Side-Chain Swaps in an Antibody Against a CheW-like Domain

The target is a CheW-like domain-containing protein from Methylococcales, possibly just one domain of it. The binding site spans several strands, with nearby loops and short helices, and mixes hydrophobic and polar side chains.

Target sequence: MHANPVDNMELPDSFAVLIFAGLQLLIPQNDIFSLEPTIDMTPAALSIGGVGQLQQSNQAYALYALSAELTLLNSCPESYRIAVLMKNVNPVYGVLCEQIDTIKRDQLSIHPVPAAMRRENSPLLALALVGEEVRYISSANALSRLLSH

Starting antibody Fv: VH: EVQLQESGPSLVKPSQTLSLTCSVTGDSITSDRWSWIRKFPGNKLEYMGYILPNGRTYYHPSLKSRISITRDTSKNQHYLQLSSVTTEDTATYYCANHALDYWGEGTLVTVSA VL: DIVLTQSPATLSVTPGDSVSLSCRASQSVLNVLHWYQQKSHESPRLLIKYASELASGIPSRFSGSGSGTDFTLSINSVETEDFGMYFCQQRADRPLTFGGGTKLEIK

Folding the sequences together gives this model.
């Protein structure tokens, strides 16, 4: 019998919904440090592991843009107008997205990631159903597995 | 640890330019974004705008034609200029870091004939 | 612009009372809403960040709740040092905006 990691997961009462490239990615609201406009980003060389950075409170947040397949992009799409800065992670970083929304846990039906969908270093912790639509659950710590730090 | 102090004239005549200085100690002004906020009589707060480490600025749309935020990195200071003032610009002016967890003491500027 | 509407405008209480202050946003601001206290002749002071996280050095009698559009600041057993103005502030979208404030005053 395959272990069900959703049964052992501490789930927050509320999620932020990061929307980009047709994907809806849920992360705990408490993982968010701030929302900043992408236009404030300083573009950076790809050698730093992101598409740019943003200074806030004497820290440099490396900013990453993700594809619908949750792979790193080499440049920031024009539609990614929001930088979501994460907290309680080391090193600090942010993710760029098109839109952001909220959803409460009691509006979700949460399920484990099927074995057929599991991938090495995947940031996916679970799937969420909202009515008939499937959405992905991750966290700031889980997303960091895609990043060099 | 970060400290901010506003300075400038407390009285400005209508149609003149209001000019204020924010002196920052305990941090470099190139390591953050720095903001100006004002509080009107009647306790209304307005976020006026900010300056980025690279010198770019963001201004509240209602002020965009009259506001200028600049800096002098060698003095670790940033500046507010508000042109063509009217009595409606009478307020206490604050500088702060972008996160608004460090504020200056504020300075009251009265616009009066 | 995102409009934050605070109510009541004035709240008169006796020390020891417990109170709640409301902030309603014109559109969702997620949890990116902060509460500030401003006493007479002082600068604003951060009380609550991200709707519910107590800022450093703030007494535990202060708490915050809410997400999306409806937010509450609660003070359990008001002390004489708590009288003053309270402002909510959203940081979800530019321009950054403040609520109109609630004045907490002694009855």
């Amino acid at each position: 019998m395959h272990a069900n990691p959703v049964d052992n997961m501490e789930l927050p009462d509320s999620f932020a919904v990061l929307i980009f490239a047709g994907l809806q990615l849920l992360i705990p609201q408490n993982d968010i440090f701030s929302l900043e406009p992408t236009i404030d980003m300083t573009p950076a060389a790809l050698s730093i592991g992101g598409v740019g950075q943003l200074q806030q409170s004497n820290q440099a947040y490396a900013l990453y843009a993700l594809s619908a397949e949750l792979t790193l992009l080499n440049s920031c799409p024009e539609s990614y107008r929001i930088a979501v800065l994460m907290k309680n992670v080391n090193p600090v970083y942010g993710v760029l997205c098109e839109q952001i929304d909220t959803i409460k846990r009691d509006q979700l039906s949460i399920h484990p990631v099927p074995a057929a969908m599991r991938r090495e270093n995947s940031p996916l912790l679970a799937l969420a159903l909202v009515g008939e639509e499937v959405r992905y659950i991750s966290s700031a710590n889980a997303l960091s597995r895609l990043l060099s730090h | 640890e970060v400290q901010l102090q506003e300075s400038g004239p407390s009285l400005v005549k209508p149609s003149q330019t209001l000019s204020l200085t924010c002196s920052v100690t305990g941090d470099s002004i190139t390591s953050d974004r720095w903001s100006w906020i004002r509080k009107f009589p009647g306790n209304k707060l307005e976020y006026m705008g900010y300056i980025l480490p690279n010198g770019r600025t963001y201004y509240h749309p209602s002020l965009k034609s009259r506001i200028s935020i600049t800096r002098d990195t060698s003095k670790n200071q940033h500046y507010l200029q508000l042109s063509s003032v009217t009595t409606e610009d009478t307020a206490t002016y604050y500088c702060a870091n972008h996160a608004l967890d460090y504020w200056g003491e504020g300075t009251l500027v009265t616009v009066s004939a | 612009d995102i409009v934050l509407t605070q109510s009541p405008a004035t709240l008169s209480v006796t020390p020891g009372d417990s109170v709640s202050l409301s902030c309603r946003a014109s559109q969702s601001v997620l949890n990116v809403l902060h509460w500030y206290q401003q006493k007479s002749h002082e600068s604003p002071r951060l009380l609550i960040k991200y709707a519910s996280e107590l800022a450093s050095g703030i007494p535990s009698r202060f708490s915050g709740s809410g997400s999306g559009t409806d937010f509450t600041l609660s003070i359990n057993s008001v002390e004489t040092e708590d009288f003053g103005m309270y402002f909510c502030q959203q940081r979800a979208d530019r321009p950054l905006t403040f609520g109109g404030g609630t004045k907490l005053e002694i009855k």

Antibody residues are marked heavy or light, and numbering is sequential along each chain. Each design is compared with the parent, the best design so far. All structures are modelled, and every effect on binding comes from a calculated score rather than an experiment.

1. What does heavy Y50W + light R91Y + light R94K do? Heavy Y50 hydrogen-bonds to target D40, light R91 grazes target L35, E36 and Q56, and light R94 rests on target P37. The swaps are predicted to destabilize the complex severely. No reliable pose emerges, but removing a hydroxyl and two arginines may suit this acidic patch poorly.

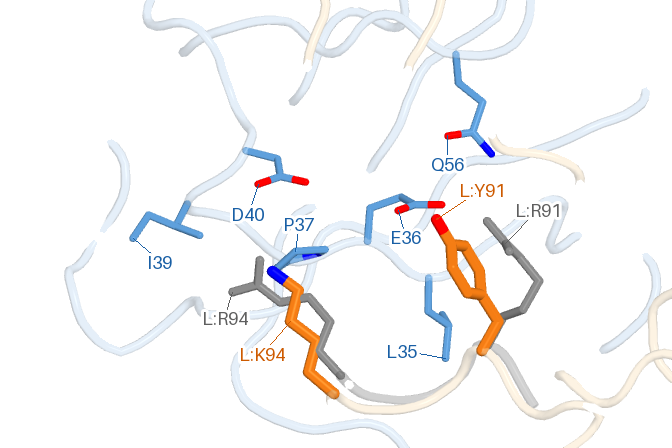
Light R94K and R91Y are overlaid on the parent's pose near target E36, P37 and D40, with old side chains gray, new ones orange and target residues blue. The close-ups each come from a single predicted structure, whose polar contacts are dashed; some don't hold up in repeat predictions, and the text doesn't count them.

2. Heavy L52 lies against target D40, and light S28 just reaches target T102. How does heavy L52M + light S28Y fare? Predicted affinity falls, and the parent stays. The antibody's placement is uncertain, so contacts cannot explain the loss.

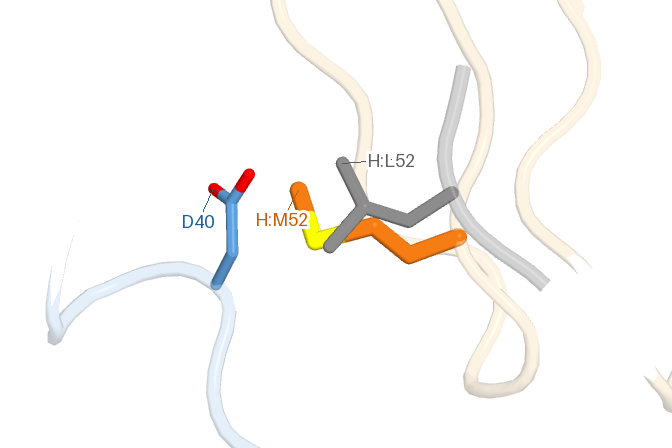
Heavy L52M is shown with target D40.

3. What happens with heavy D32N + light N31E? Heavy D32 skims target residues Q55 to N58, while light N31 leans on target Q29. The pair is expected to hurt. Light E31 meets target N30 and forms a salt bridge with target K87, but heavy N32 has no lasting contact. Evidently a new charge pair does not guarantee a net gain.

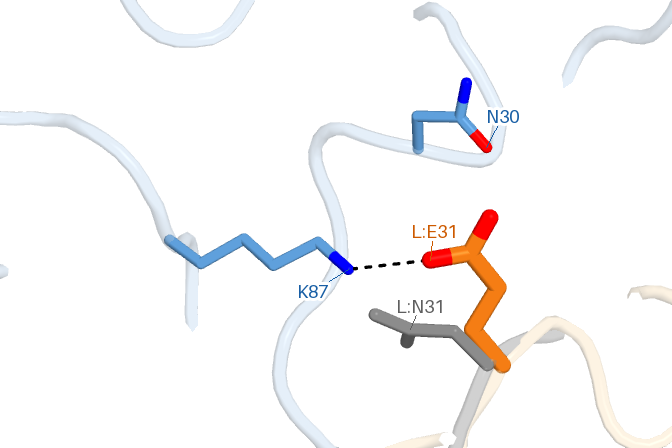
Light N31E appears with target N30 and K87, the parent overlaid on the new pose.

4. Heavy H98 hydrogen-bonds to target E36, and light L30 sits on target I100 and T102. What comes of heavy H98F + light L30I? This design is inferior by the score and has no trustworthy pose. Phenylalanine cannot hydrogen-bond to the carboxylate, which is one possible cause.

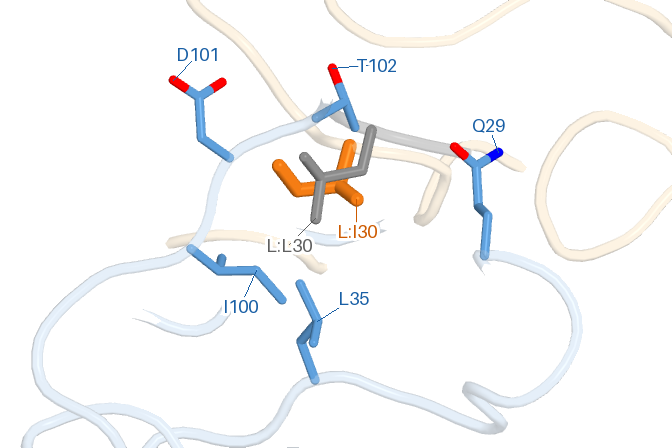
Light L30I is drawn near target L35, I100 and T102.

5. How about light L30Y + light R91K? Light L30 touches target I100 and T102, and light R91 brushes target L35, E36 and Q56. Predicted affinity is essentially unchanged, so the parent is kept. Light Y30 covers target I100 and D101, and light K91 pairs with target E36. Both swaps may be tolerated, or their effects may cancel.

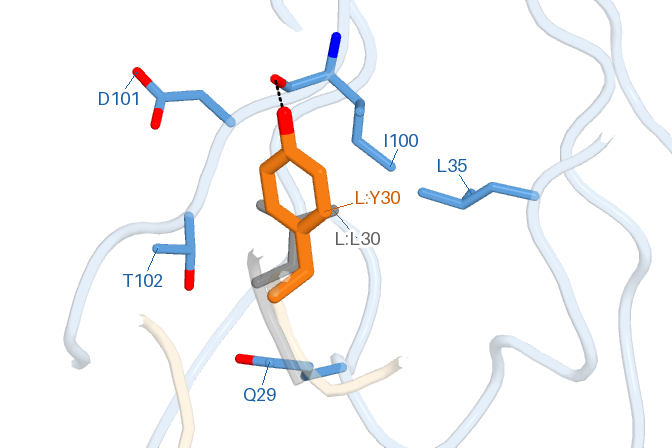
Light L30Y is shown beside target I100, D101 and T102.

6. Heavy L52 contacts target D40, and light L30 contacts target I100 and T102. What follows from heavy L52F + light L30R? The combination is predicted to impair binding greatly. With no dependable pose, one can only suspect that a charge near target I100, or a nonpolar ring beside target D40, is unwelcome.

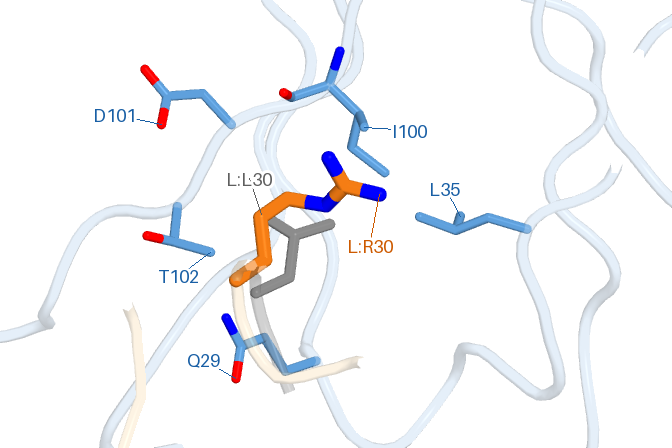
Light L30R is overlaid on the parent's pose near target L35, I100 and T102.

7. What is the effect of light N31S + light D93F? Light N31 rests on target Q29, and light D93 has no regular partner. The pair is predicted to improve binding and becomes the parent. Light F93 settles on target L35 and I100, while light S31 only grazes target Q29. Light R94 gains a salt bridge to target E36, and light E53 loses its bridge to target K87. Covering two hydrophobic side chains with a ring is the likeliest benefit, though neither swap is tested alone.

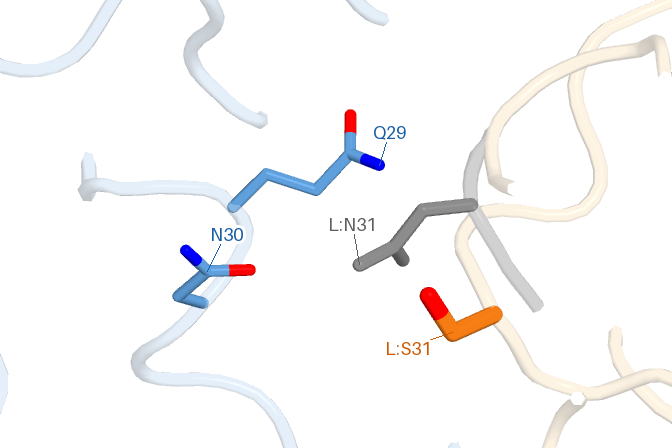
Light N31S is drawn with target Q29 and N30.

8. In this parent, light L30 touches target Q29, I32 and L35, and light L96 makes no consistent contact. How does light L30I + light L96Y compare? Predicted affinity rises, and both swaps carry forward. Light I30 lies against target Q29 and I32, and its backbone hydrogen-bonds to that glutamine. Light Y96 just reaches target E36 and P37, and light V32 now meets target S34, so the light-chain loops may seat better. Light L30I also appears in design 4, suggesting that its partner swap or the surrounding sequence matters.

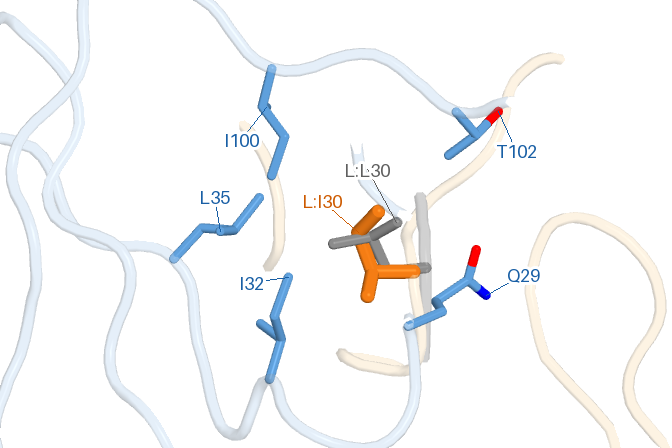
Light L30I appears with target Q29, I32 and L35.

9. What does heavy L52Y + heavy A99W + light V32L bring? Heavy L52 lies on target D40, heavy A99 has no stable contact, and light V32 touches target S34. The trio is predicted to stabilize the complex and becomes the new parent. Heavy Y52 adds a hydrogen bond to target D40, which leucine, methionine and phenylalanine side chains cannot offer. Heavy W99 covers target F33 and S34 and hydrogen-bonds to target S57, while light L32 reaches target I32 and L35. Heavy R56 takes over from heavy R33 in a salt bridge to target D40. Added packing and polar bonds probably both contribute.

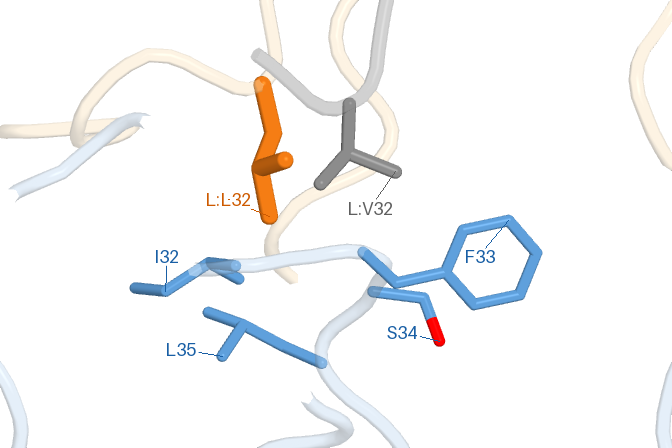
Light V32L is shown near target I32, S34 and L35.

10. Light L32 nestles against target I32 and L35, light E53 again pairs with target K87, and light Y96 skims target L35 and E36. What results from light L32I + light E53V + light Y96H? Predicted affinity falls steeply, and the pose is unresolved. Losing the salt bridge or reshaping the hydrophobic contact could be responsible.

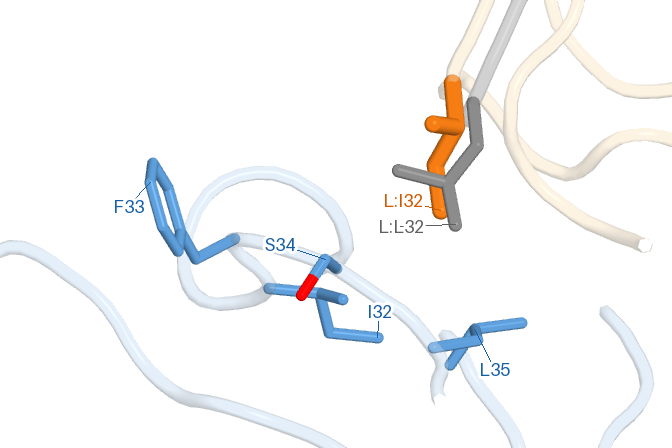
Light L32I is drawn beside target I32 and L35.

11. How does light I30M + light R94N perform? Light I30 now sits on target I100 and D101, and light R94 rests on target P37 while pairing with target D40. The design is far inferior by the score. Light M30 spreads over target Q29, L35, I100 and T102, but light N94 loses touch with the target, and heavy Y50 no longer bonds to target D40. Weaker engagement of that aspartate plausibly outweighs the extra packing.

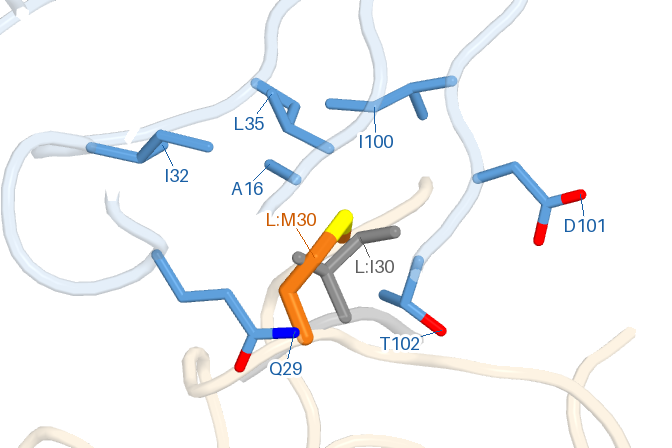
Light I30M is shown with target Q29, L35, I100 and T102.

12. Heavy Y52 bonds to target D40, heavy W99 engages target F33, S34 and S57, and light L32 touches target I32 and L35. Where does heavy Y52L + heavy W99A + light L32F lead? It is expected to hurt. Light F32 adds contact with target S34, but heavy A99 merely brushes target S57, and heavy L52 and R56 make no hydrogen bonds to target D40. This hints that the heavy-chain swaps of design 9 matter, although the phenylalanine could also be at fault.

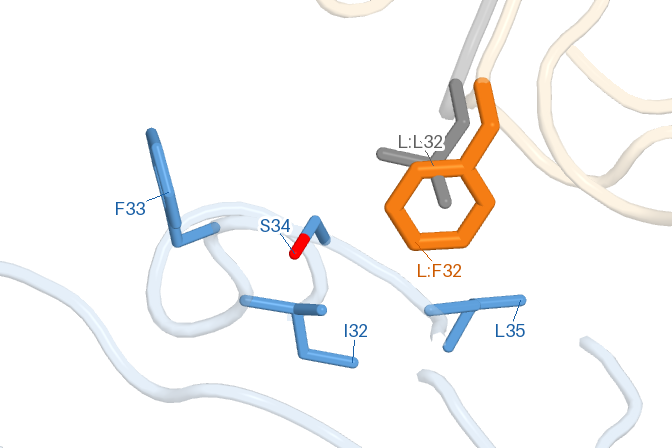
Light L32F appears against target I32, S34 and L35.

13. What changes with heavy R56S + light S31Y? Heavy R56 bonds to the backbone of target I39 and D40 and pairs with the aspartate's charge, while light S31 touches target Q29. The swaps are predicted to impair binding. Light Y31 gains hydrogen bonds to target K87 and the backbone of target I32, but heavy S56 keeps no firm contact. Serine probably lacks the reach and charge to replace arginine here.

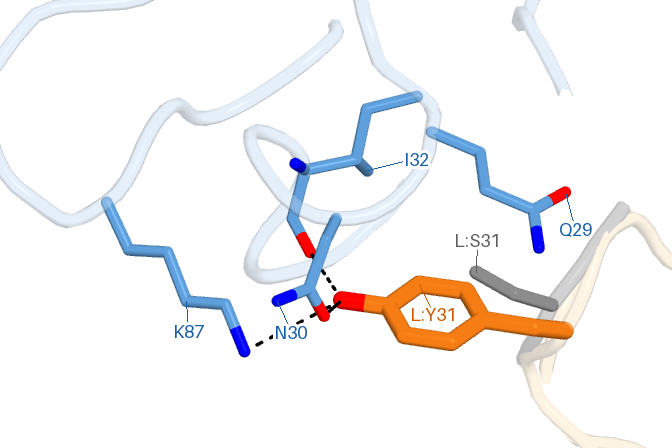
Light S31Y is drawn with target Q29, N30, I32 and K87.

14. Heavy R56 holds target I39 and D40, heavy W99 spans target F33, S34 and S57, and light Y96 grazes target L35 and E36. What does heavy R56N + heavy W99H + light Y96W yield? It is predicted to destabilize the complex strongly. No credible pose is found, though shrinking two well-connected side chains at once is a plausible cause.

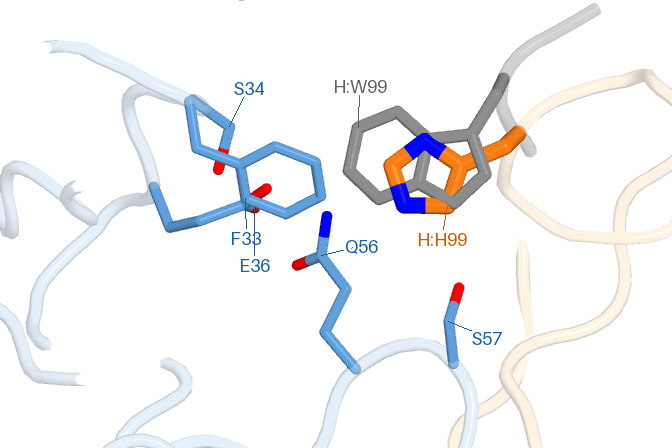
Heavy W99H is shown near target F33, S34 and S57.

15. How does heavy H98R + light R94L turn out? Heavy H98 now only skims target E36, while light R94 contacts target P37 and pairs with target D40. Predicted affinity falls. Heavy R98 forms a salt bridge to target E36 and hydrogen bonds to target S34 and Q56, but heavy R33 loses its bond to that glutamine. Light L94 keeps only target P37, and heavy Y52 shifts its bond from target D40 to Q56. The gains seem to come at the expense of established bonds.

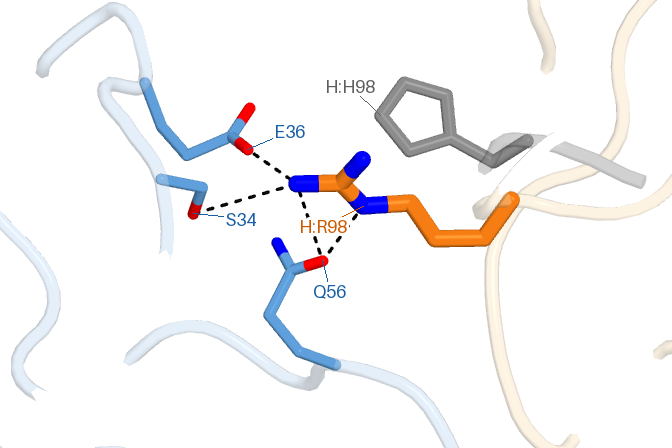
Heavy H98R appears with target S34, E36 and Q56.

16. Heavy R33 pairs with target E36 and bonds to target Q56, and light F93 covers target L35 and I100. What is the result of heavy R33K + light F93Y? The design is inferior by the score. Heavy K33 keeps the salt bridge but not the hydrogen bond, and light Y93 retains only target L35. Arginine's forked tip may serve two partners more easily, and a hydroxyl may suit the hydrophobic patch poorly.

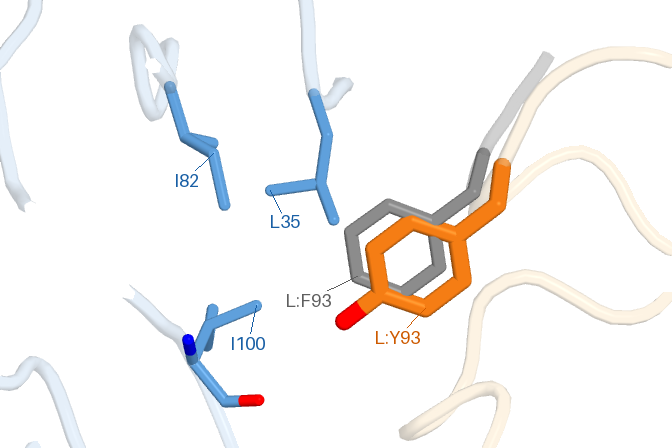
Light F93Y is drawn near target L35, I82 and I100.

17. What about heavy D32W + heavy R56W + light Y50V? Heavy D32 now hydrogen-bonds to target S57, heavy R56 engages target I39 and D40, and light Y50 lies on target F33 and bonds to its backbone. These swaps are expected to hurt badly. Heavy W32 has no persistent contact, heavy W56 only leans on target I39, and light V50 scarcely reaches the target. Losing polar bonds at all these places likely explains the drop.

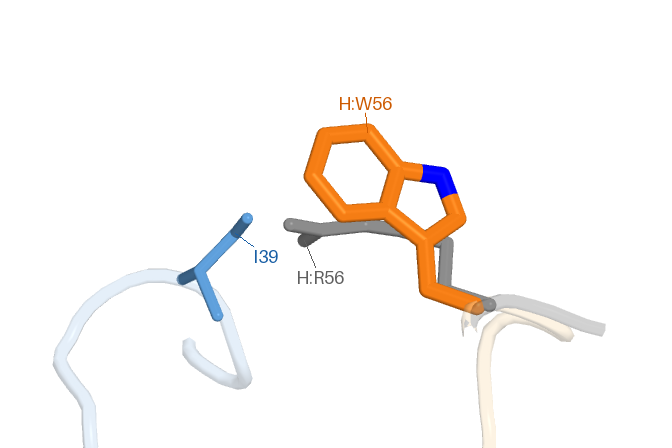
Heavy R56W is shown with target I39, the parent overlaid on the new pose.

The best overall is design 9, which is far superior to the start by the score and has a confidently modelled interface. It carries heavy L52Y + heavy A99W + light L30I + light N31S + light V32L + light D93F + light L96Y.

Final sequence: VH: EVQLQESGPSLVKPSQTLSLTCSVTGDSITSDRWSWIRKFPGNKLEYMGYIYPNGRTYYHPSLKSRISITRDTSKNQHYLQLSSVTTEDTATYYCANHWLDYWGEGTLVTVSA VL: DIVLTQSPATLSVTPGDSVSLSCRASQSVISLLHWYQQKSHESPRLLIKYASELASGIPSRFSGSGSGTDFTLSINSVETEDFGMYFCQQRAFRPYTFGGGTKLEIK

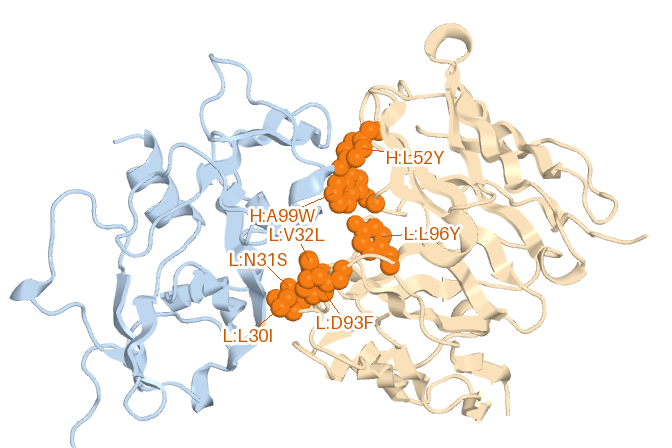
The whole final complex shows the target in pale blue, the antibody in pale orange and the swapped side chains as orange spheres.

Because swaps come in groups, the preferences at single positions are inferences. Around target E36 and D40, the predictions favor positive charge and hydrogen-bond donors: arginines at heavy 33, heavy 56 and light 94, and tyrosines at heavy 50 and 52. Along the target's I32, L35 and I100, they favor nonpolar cover from light L32, F93 and I30. Target F33 suits the aromatic rings of heavy W99 and light Y50, which also make hydrogen bonds. At the edges, the favored design has heavy D32 at target S57, light E53 at target K87 and a small serine at light 31.

The predictions argue against replacing those three arginines, shrinking heavy W99 or light Y50, and putting a charge at light 30. Above all, they disfavor gaining contacts elsewhere at the cost of the network around target D40.